The surface this nanobody covers on small ribosomal subunit protein eS17, from Candidatus Bathyarchaeota, takes in the N-terminal tail, one face of the helix that follows it, and a nearby loop with the helix ends that flank it. All structures and effects on binding described here are computed, and none has been tested at the bench.

Target sequence: MGKVKTEQIKHLGKELMTRFPDKFNTNFDENKRTVDEVTQGTTTRVRNKVAGYITRTKALAQANSEMDTDIEEDEIAE

Starting nanobody: EVQLVESGGGVVQPGGSLRLSCAASGSILSIALRYWYRQAAGIERELIATIYGKGGTDYVDSVKGRFTISRDNSENTMYLQMNSLRAEDTGLYYCAAYILTRYSLGKYWGQGTLVTVSS

Folding the sequences together gives this model.
Amino acid sequence: MGKVKTEQIKHLGKELMTRFPDKFNTNFDENKRTVDEVTQGTTTRVRNKVAGYITRTKALAQANSEMDTDIEEDEIAE
Amino acid sequence: EVQLVESGGGVVQPGGSLRLSCAASGSILSIALRYWYRQAAGIERELIATIYGKGGTDYVDSVKGRFTISRDNSENTMYLQMNSLRAEDTGLYYCAAYILTRYSLGKYWGQGTLVTVSS
Repeated sequence: MGKVKTEQIKHLGKELMTRFPDKFNTNFDENKRTVDEVTQGTTTRVRNKVAGYITRTKALAQANSEMDTDIEEDEIAE
Repeated sequence: EVQLVESGGGVVQPGGSLRLSCAASGSILSIALRYWYRQAAGIERELIATIYGKGGTDYVDSVKGRFTISRDNSENTMYLQMNSLRAEDTGLYYCAAYILTRYSLGKYWGQGTLVTVSS
């Protein structure tokens, strides 16, 4: 039996953030509720994974915005 | 294995109505997100209507008040009721959906159904 892959979770997460840019934030429990509100019939496992991806993505975006991104931090790491 | 099939397109006079249908078939666990898009000649495909998991809806401004998206979960079918049609509504209409199967989660597209509004 196949399982939903991480890339498929990310694709849905990206779709949701594109369609509902103002409904997601950095709070996992709120994002979980929003995924449940805007989708139909996602399993608990899929919902939690999508919300987790959205939460981490929003947290990263917020951190980069707060740090003045004239110099990308990723270019310093190996 | 999963297919979306649109139907209900045709030729109609300005001010007329059409009802498009989109039936999903295959081994489907759930349909997470449901959309209607349209594409006029020479223009990018445009998202025009969405129905949310809890039944809420969202529309592009050019169709608000004229088009209504709906669904029938017992038959894995979604609909677009189009009223007060205008010449600028002419185009190919596509349904799209994010569908969960036992093996995958992905976005699927129908083949498109042609709507022509002409006098």

Numbering runs sequentially along each chain, without an antibody scheme. Every mutation is in the binder, and each variant is built on and compared with the baseline, meaning the best design so far.

The Gly53 to Asn variant is predicted to bind far worse. In the starting design, this CDR2 glycine makes a backbone-to-backbone hydrogen bond with target Val38. With Asn there is no reliable model of the complex, so I can only infer that a side chain is hard to fit where the chains run so close.

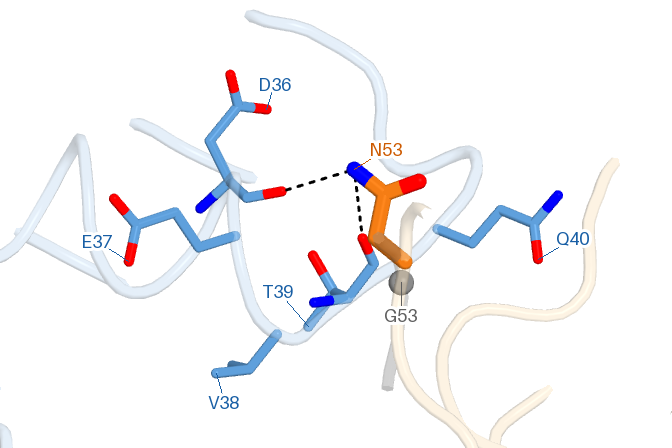
Gly53 to Asn beside target Asp36 through Gln40, with the old residue in gray, the new one in orange and the target in blue. Only one of the repeated predictions is pictured each time, with dashes for its possible hydrogen bonds; the discussion ignores those that don't recur across predictions.

With Ala32 to Leu, the modeled interaction is reinforced. This CDR1 position keeps its backbone hydrogen bond to target Gln40, and the longer side chain now rests against target Thr39 and Thr42. Threonine has a methyl group as well as a hydroxyl, so nonpolar packing probably explains the gain. Elsewhere, binder Leu105 reaches target Gln8, while binder Leu33 leaves Thr39. Leu32 joins the baseline.

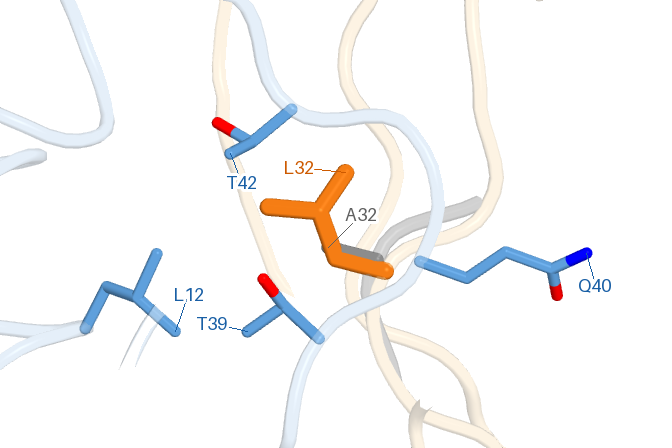
Ala32 to Leu with target Leu12, Thr39, Gln40 and Thr42.

Ser30 to Tyr plus Leu100 to Gly brings a large decrease in predicted binding. In CDR1, Tyr30 still lies against target Gly41 but lacks the serine's hydrogen bond to that backbone. In CDR3, Gly100 gives up the leucine's light contact with target Val4, Thr43 and Val46. Framework Asn73 also loses its hydrogen bond to target Gln40. Either mutation could be responsible, and neither is kept.

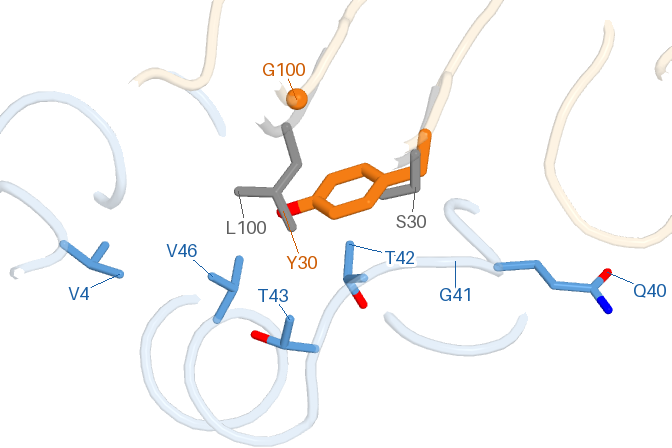
Ser30 to Tyr and Leu100 to Gly with target Val4, Gln40 through Thr43, and Val46.

For Arg102 to Glu, the computed verdict is neutral. The CDR3 arginine only grazes target Met1, and the glutamate bonds to that residue through backbone atoms. Tolerance of a charge reversal suggests that this side chain contributes little. The baseline keeps Arg102.

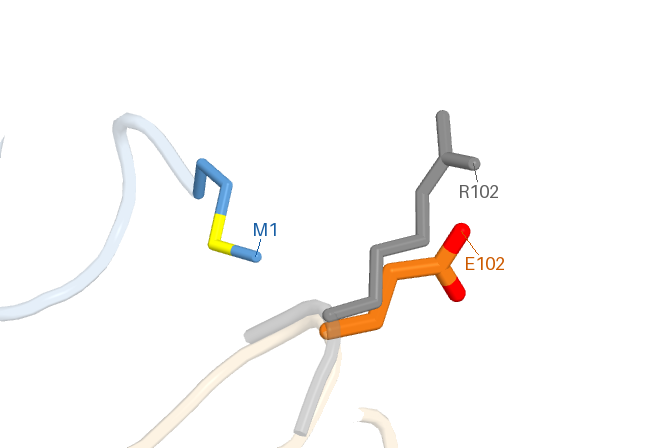
Arg102 to Glu next to target Met1.

The Tyr35 to Trp variant is expected to bind far worse. The CDR1 tyrosine hydrogen-bonds to target Glu15 on the helix. Tryptophan is bulkier and has no hydroxyl, which may spoil that fit, but the variant cannot be placed on the target with enough confidence to tell.

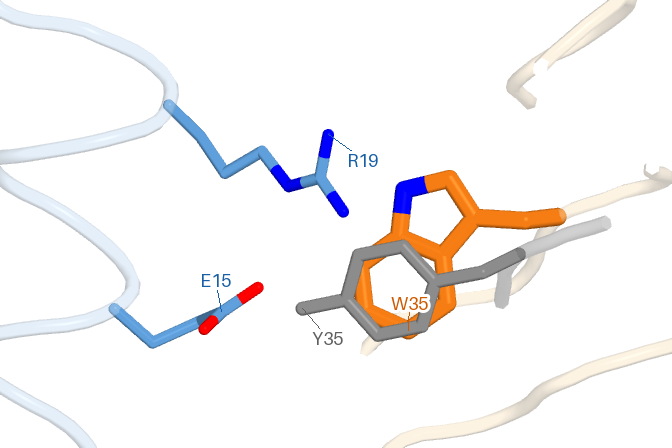
Tyr35 to Trp with target Glu15 and Arg19.

Changing Gly55 to Ser strengthens the predicted interaction. Neither residue makes a consistent contact with the target from this spot in CDR2. Around it, binder Leu33 gains packing against target Phe20, and the binder's Gly53 backbone gains a hydrogen bond to target Gln40. Meanwhile, binder Arg34 and Asn73 lose their bonds to Gln40, and binder Lys54 loses its backbone bond to target Glu37. That exchange does not clearly explain the gain, though serine may bias the shape of the loop. Ser55 is carried forward with Leu32.

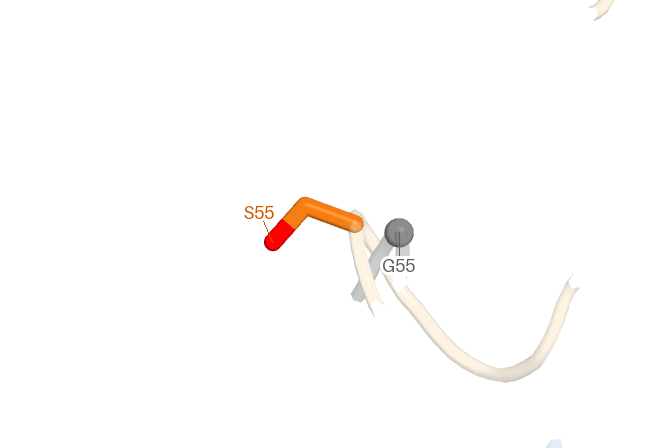
Gly55 to Ser, with no target residue near enough to show.

Leu105 to Gln causes a large drop in computed binding. The CDR3 leucine sits against target Val4, Gln8 and Leu12, a largely nonpolar patch. Glutamine stays against Gln8 and hydrogen-bonds to its backbone but abandons the valine and leucine. Hydrogen bonds from binder Ser30, Leu32 and Arg102 to the target backbone disappear too. The new polar contact apparently cannot pay for the lost packing and the wider disturbance.

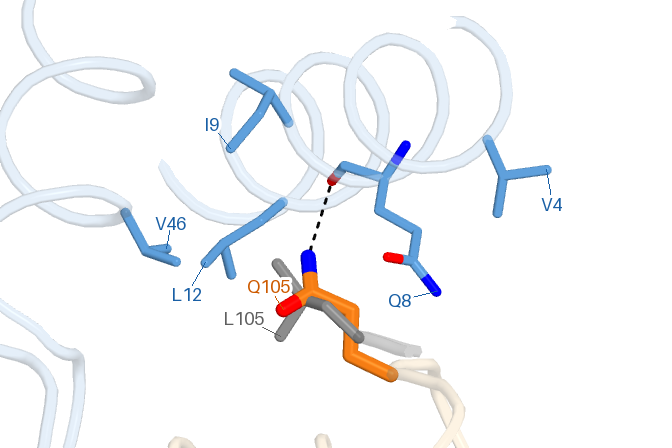
Leu105 to Gln among target Val4, Gln8, Ile9, Leu12 and Val46.

For Leu32 to Ser with Ser104 to Gly, the prediction is strongly unfavorable. Ser32 keeps the backbone pairing with target Gln40 and adds a hydrogen bond there, but the packing against target Thr39 and Thr42 is gone. In CDR3, Ser104 only brushes target Val4 and Gln8, and glycine still brushes the latter. Given the earlier gain from Leu32, I suspect its removal, although this variant does not separate the mutations.

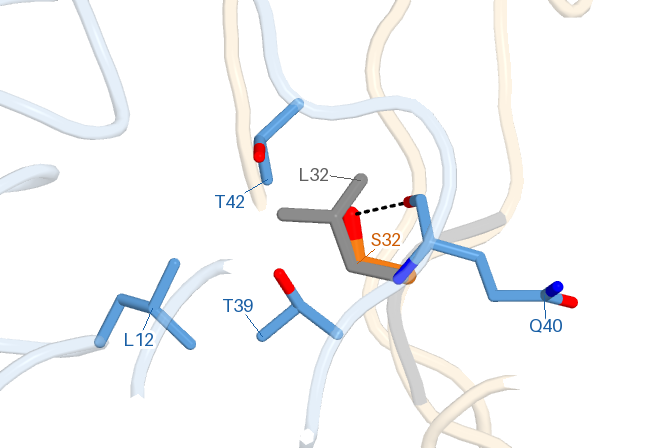
Leu32 to Ser with target Leu12, Thr39, Gln40 and Thr42.

The variant combining Arg34 to Asn and Gly53 to Leu binds far worse in the model. Position 34 in CDR1 has no lasting target contact before or after. Leu53 leans on target Gln40 but forfeits the glycine's backbone hydrogen bonds to target Val38 and Gln40. This fits the idea that position 53 has little room, though Asn34 may share the blame.

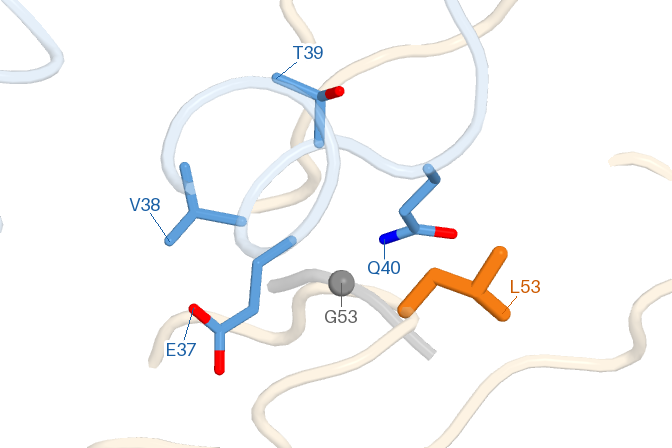
Gly53 to Leu beside target Glu37 through Gln40.

With Leu100 to Phe and Leu105 to Ile, the predicted interaction is undermined. Phe100 settles against target Thr43 and Val46, which the leucine only skims. Ile105 keeps target Val4 and reaches Val46 but lets go of target Gln8 and Leu12, and binder Gly53 loses its bond to target Gln40. Isoleucine branches nearer the backbone than leucine and may suit the helix face less well, or the larger Phe100 may shift CDR3.

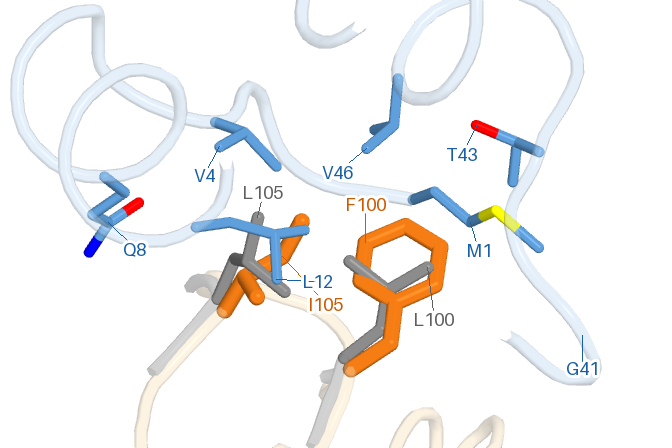
Leu100 to Phe and Leu105 to Ile with target residues including Val4, Gln8, Leu12, Thr43 and Val46.

Arg102 to Ile together with Lys107 to Asn sharply decreases expected binding. In the baseline, Arg102 pairs its backbone with target Gly2, and Lys107, also in CDR3, forms a salt bridge with target Glu15. The variant gives no trustworthy binding arrangement to inspect. Since position 102 tolerates glutamate, losing the positive charge opposite Glu15 is the likelier cause, but that is an inference.

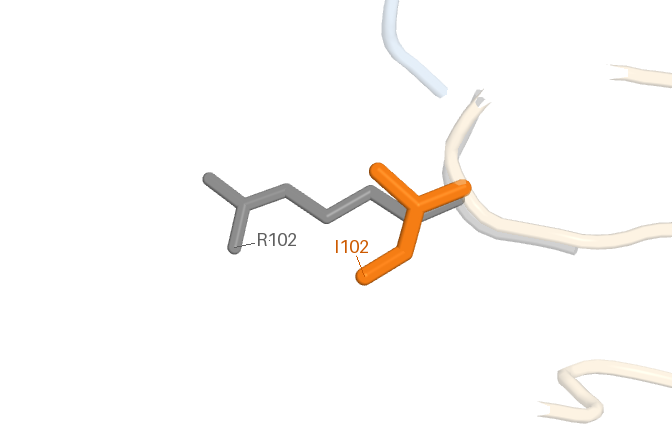
Arg102 to Ile, with the variant laid onto the earlier design's pose and no target residue close enough to draw.

Looking at Leu32 to Gln, the modeled verdict is strongly unfavorable. Glutamine still touches target Thr39 and hydrogen-bonds to target Thr42 and the Gln40 backbone. However, the leucine's packing against Thr42 and its backbone-to-backbone pairing with Gln40 are lost, and binder Leu105 slips off target Gln8. The site seems to prefer a nonpolar side chain even with polar partners on offer.

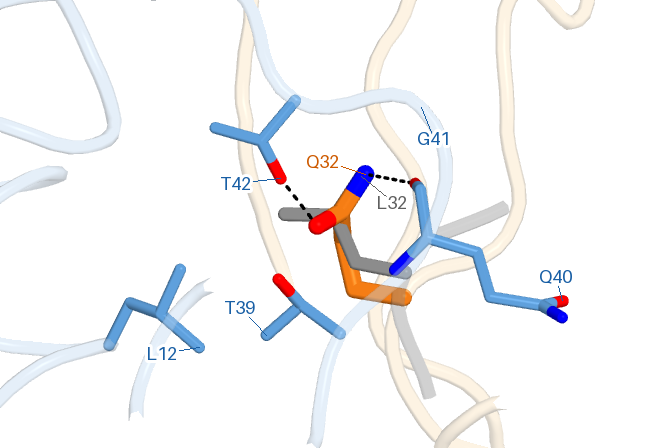
Leu32 to Gln with target Leu12 and Thr39 through Thr42.

The variant with Tyr35 to Trp and Tyr98 to Phe is predicted to bind worse. Trp35 makes only glancing contact with target Glu15 and Arg19, where tyrosine hydrogen-bonds to the first and packs against the second. In CDR3, Phe98 trades a hydrogen bond to the backbone of target His11 for packing against that residue, while staying on target Leu12 and Glu15. Tryptophan's poor showing on its own makes it the main suspect.

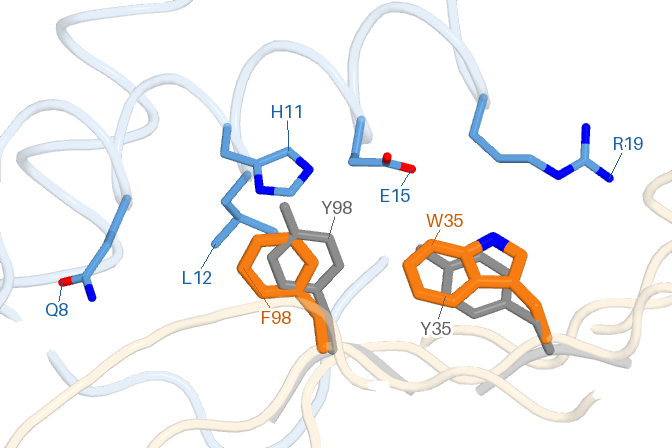
Tyr35 to Trp and Tyr98 to Phe with target Gln8, His11, Leu12, Glu15 and Arg19.

Tyr52 to Phe leaves the computed interaction about as strong as before. Either ring at this CDR2 position lies against target Phe20 and Val38, so the hydroxyl looks dispensable. Binder Leu33 loses contact with Phe20, and binder Arg102 with target Gly2, at no evident net cost. The baseline retains Tyr52.

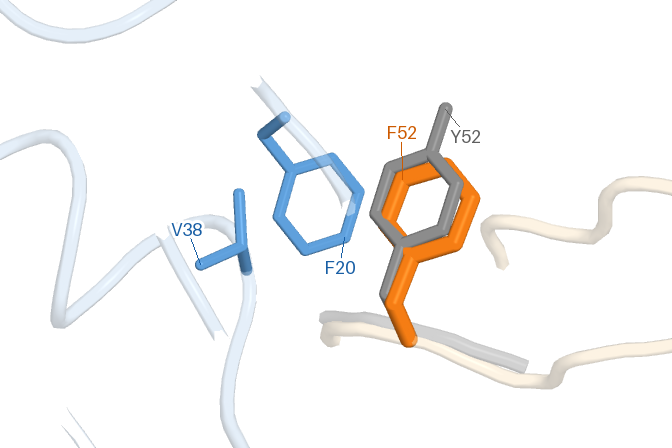
Tyr52 to Phe with target Phe20 and Val38.

Leu100 to Ile plus Ser104 to Val lowers predicted binding. These positions touch the target only lightly, and afterward just Gly41 remains near Ile100 and just Gln8 near Val104. Such small contact changes explain little, though the beta-branched side chains might restrict CDR3 unhelpfully.

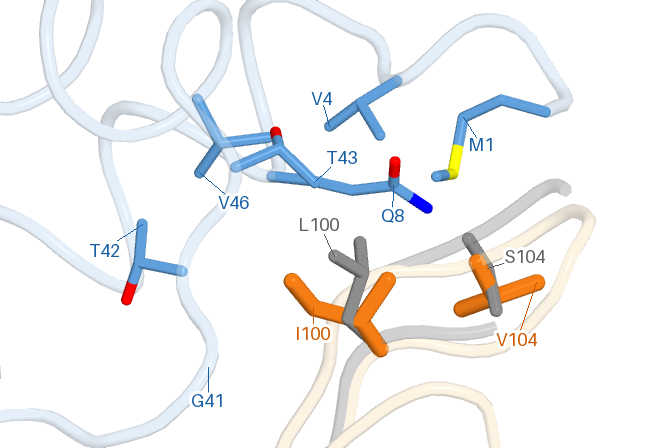
Leu100 to Ile and Ser104 to Val with target residues including Val4, Gln8, Gly41, Thr43 and Val46.

For Tyr35 to His, the prediction is unfavorable. Histidine preserves the hydrogen bond to target Glu15 and the packing against target Arg19, so its own contacts do not account for the result. Framework Tyr37 gains a hydrogen bond to Arg19, but binder Lys107 now sits near that same positive charge, and binder Gly53 loses its bond to target Gln40. Repulsion may play a part.

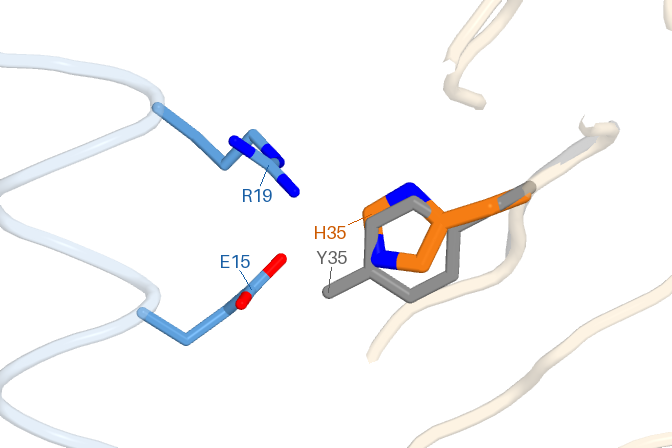
Tyr35 to His with target Glu15 and Arg19.

The Gly53 to Tyr variant is expected to bind far worse. Tyrosine rests against target Val38, but the backbone hydrogen bonds to target Val38 and Gln40 vanish, and binder Leu33 moves from target Phe20 to Thr39. The ring plausibly holds the two backbones apart.

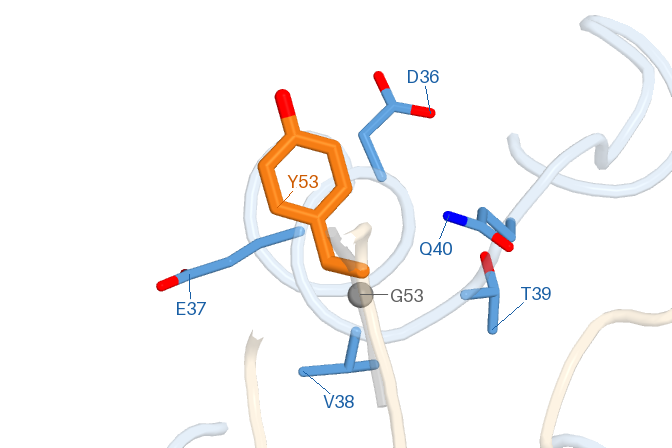
Gly53 to Tyr beside target Asp36 through Gln40.

With Gly53 to His, the modeled interaction is severely weakened. Histidine keeps the backbone bond to target Val38 and packs against target Thr39 and Gln40, though the backbone bond to Gln40 goes. Breaking the Val38 bond therefore cannot be the whole story at this position. A need for glycine's small size or backbone freedom better fits all the replacements.

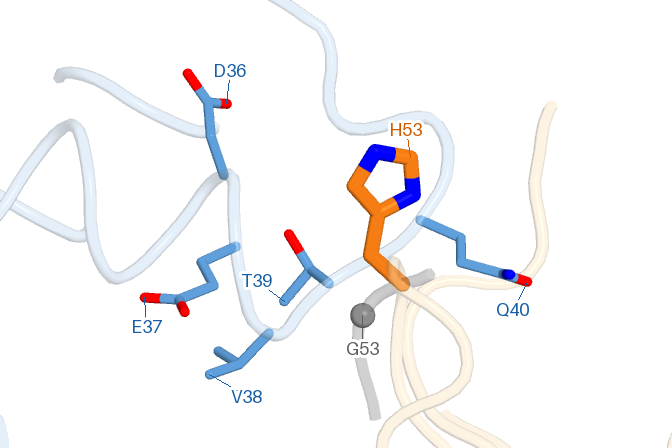
Gly53 to His beside target Asp36 through Gln40.

Arg34 to Gly with Tyr98 to Phe increases predicted binding. Position 34 has no stable target contact in either form. Phe98 again gives up the hydrogen bond to the backbone of target His11 and lies across His11, Leu12 and Glu15. Binder Asn73 recovers its bond to target Gln40, while binder Gly53 loses its own. A plain ring may suit the helix better, or removing the arginine may let its neighbors settle, but neither mutation is tested alone. Both are kept.

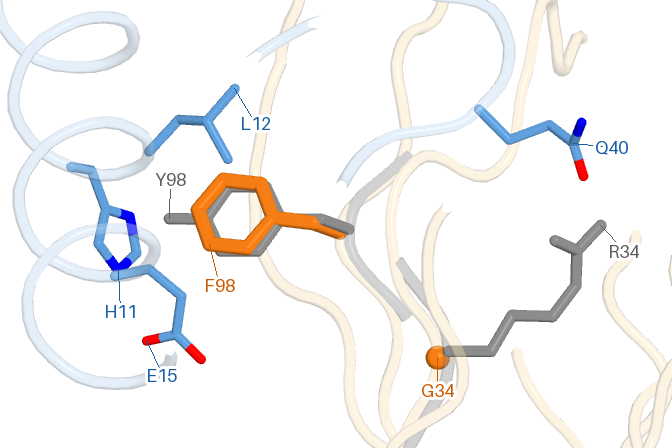
Arg34 to Gly and Tyr98 to Phe with target His11, Leu12, Glu15 and Gln40.

The best design overall carries Ala32 to Leu, Arg34 to Gly, Gly55 to Ser and Tyr98 to Phe. It is predicted to bind far better than the start, with a confidently modeled interface.

Final nanobody: EVQLVESGGGVVQPGGSLRLSCAASGSILSILLGYWYRQAAGIERELIATIYGKSGTDYVDSVKGRFTISRDNSENTMYLQMNSLRAEDTGLYYCAAFILTRYSLGKYWGQGTLVTVSS

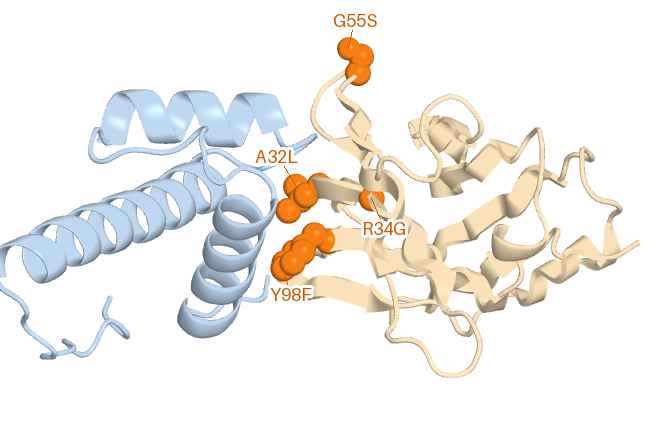
The whole final complex, with the target pale blue, the binder pale orange and the side chains that differ from the start as orange spheres.

Along the target's Val38 to Thr42 stretch, the predictions favor close backbone pairing backed by nonpolar packing. That means glycine at binder position 53 and leucine at 32, with binder Ser30 bonding to target Gly41 and framework Arg71 and Asn73 bonding to target Gln40. Serine is favored at 55, apparently indirectly, and position 34 does not need its arginine.

On the helix side, they favor binder Leu105 against target Val4, Gln8 and Leu12, an aromatic ring at 98, and binder Tyr35 and Lys107 as partners for target Glu15. Target Phe20 is covered by binder Leu33 and by either tyrosine or phenylalanine at 52. The models argue against adding a side chain at 53, putting tryptophan or histidine at 35, and probably removing the charge at 107. They also disfavor polar replacements for the leucines at 32 and 105, even when those form new hydrogen bonds.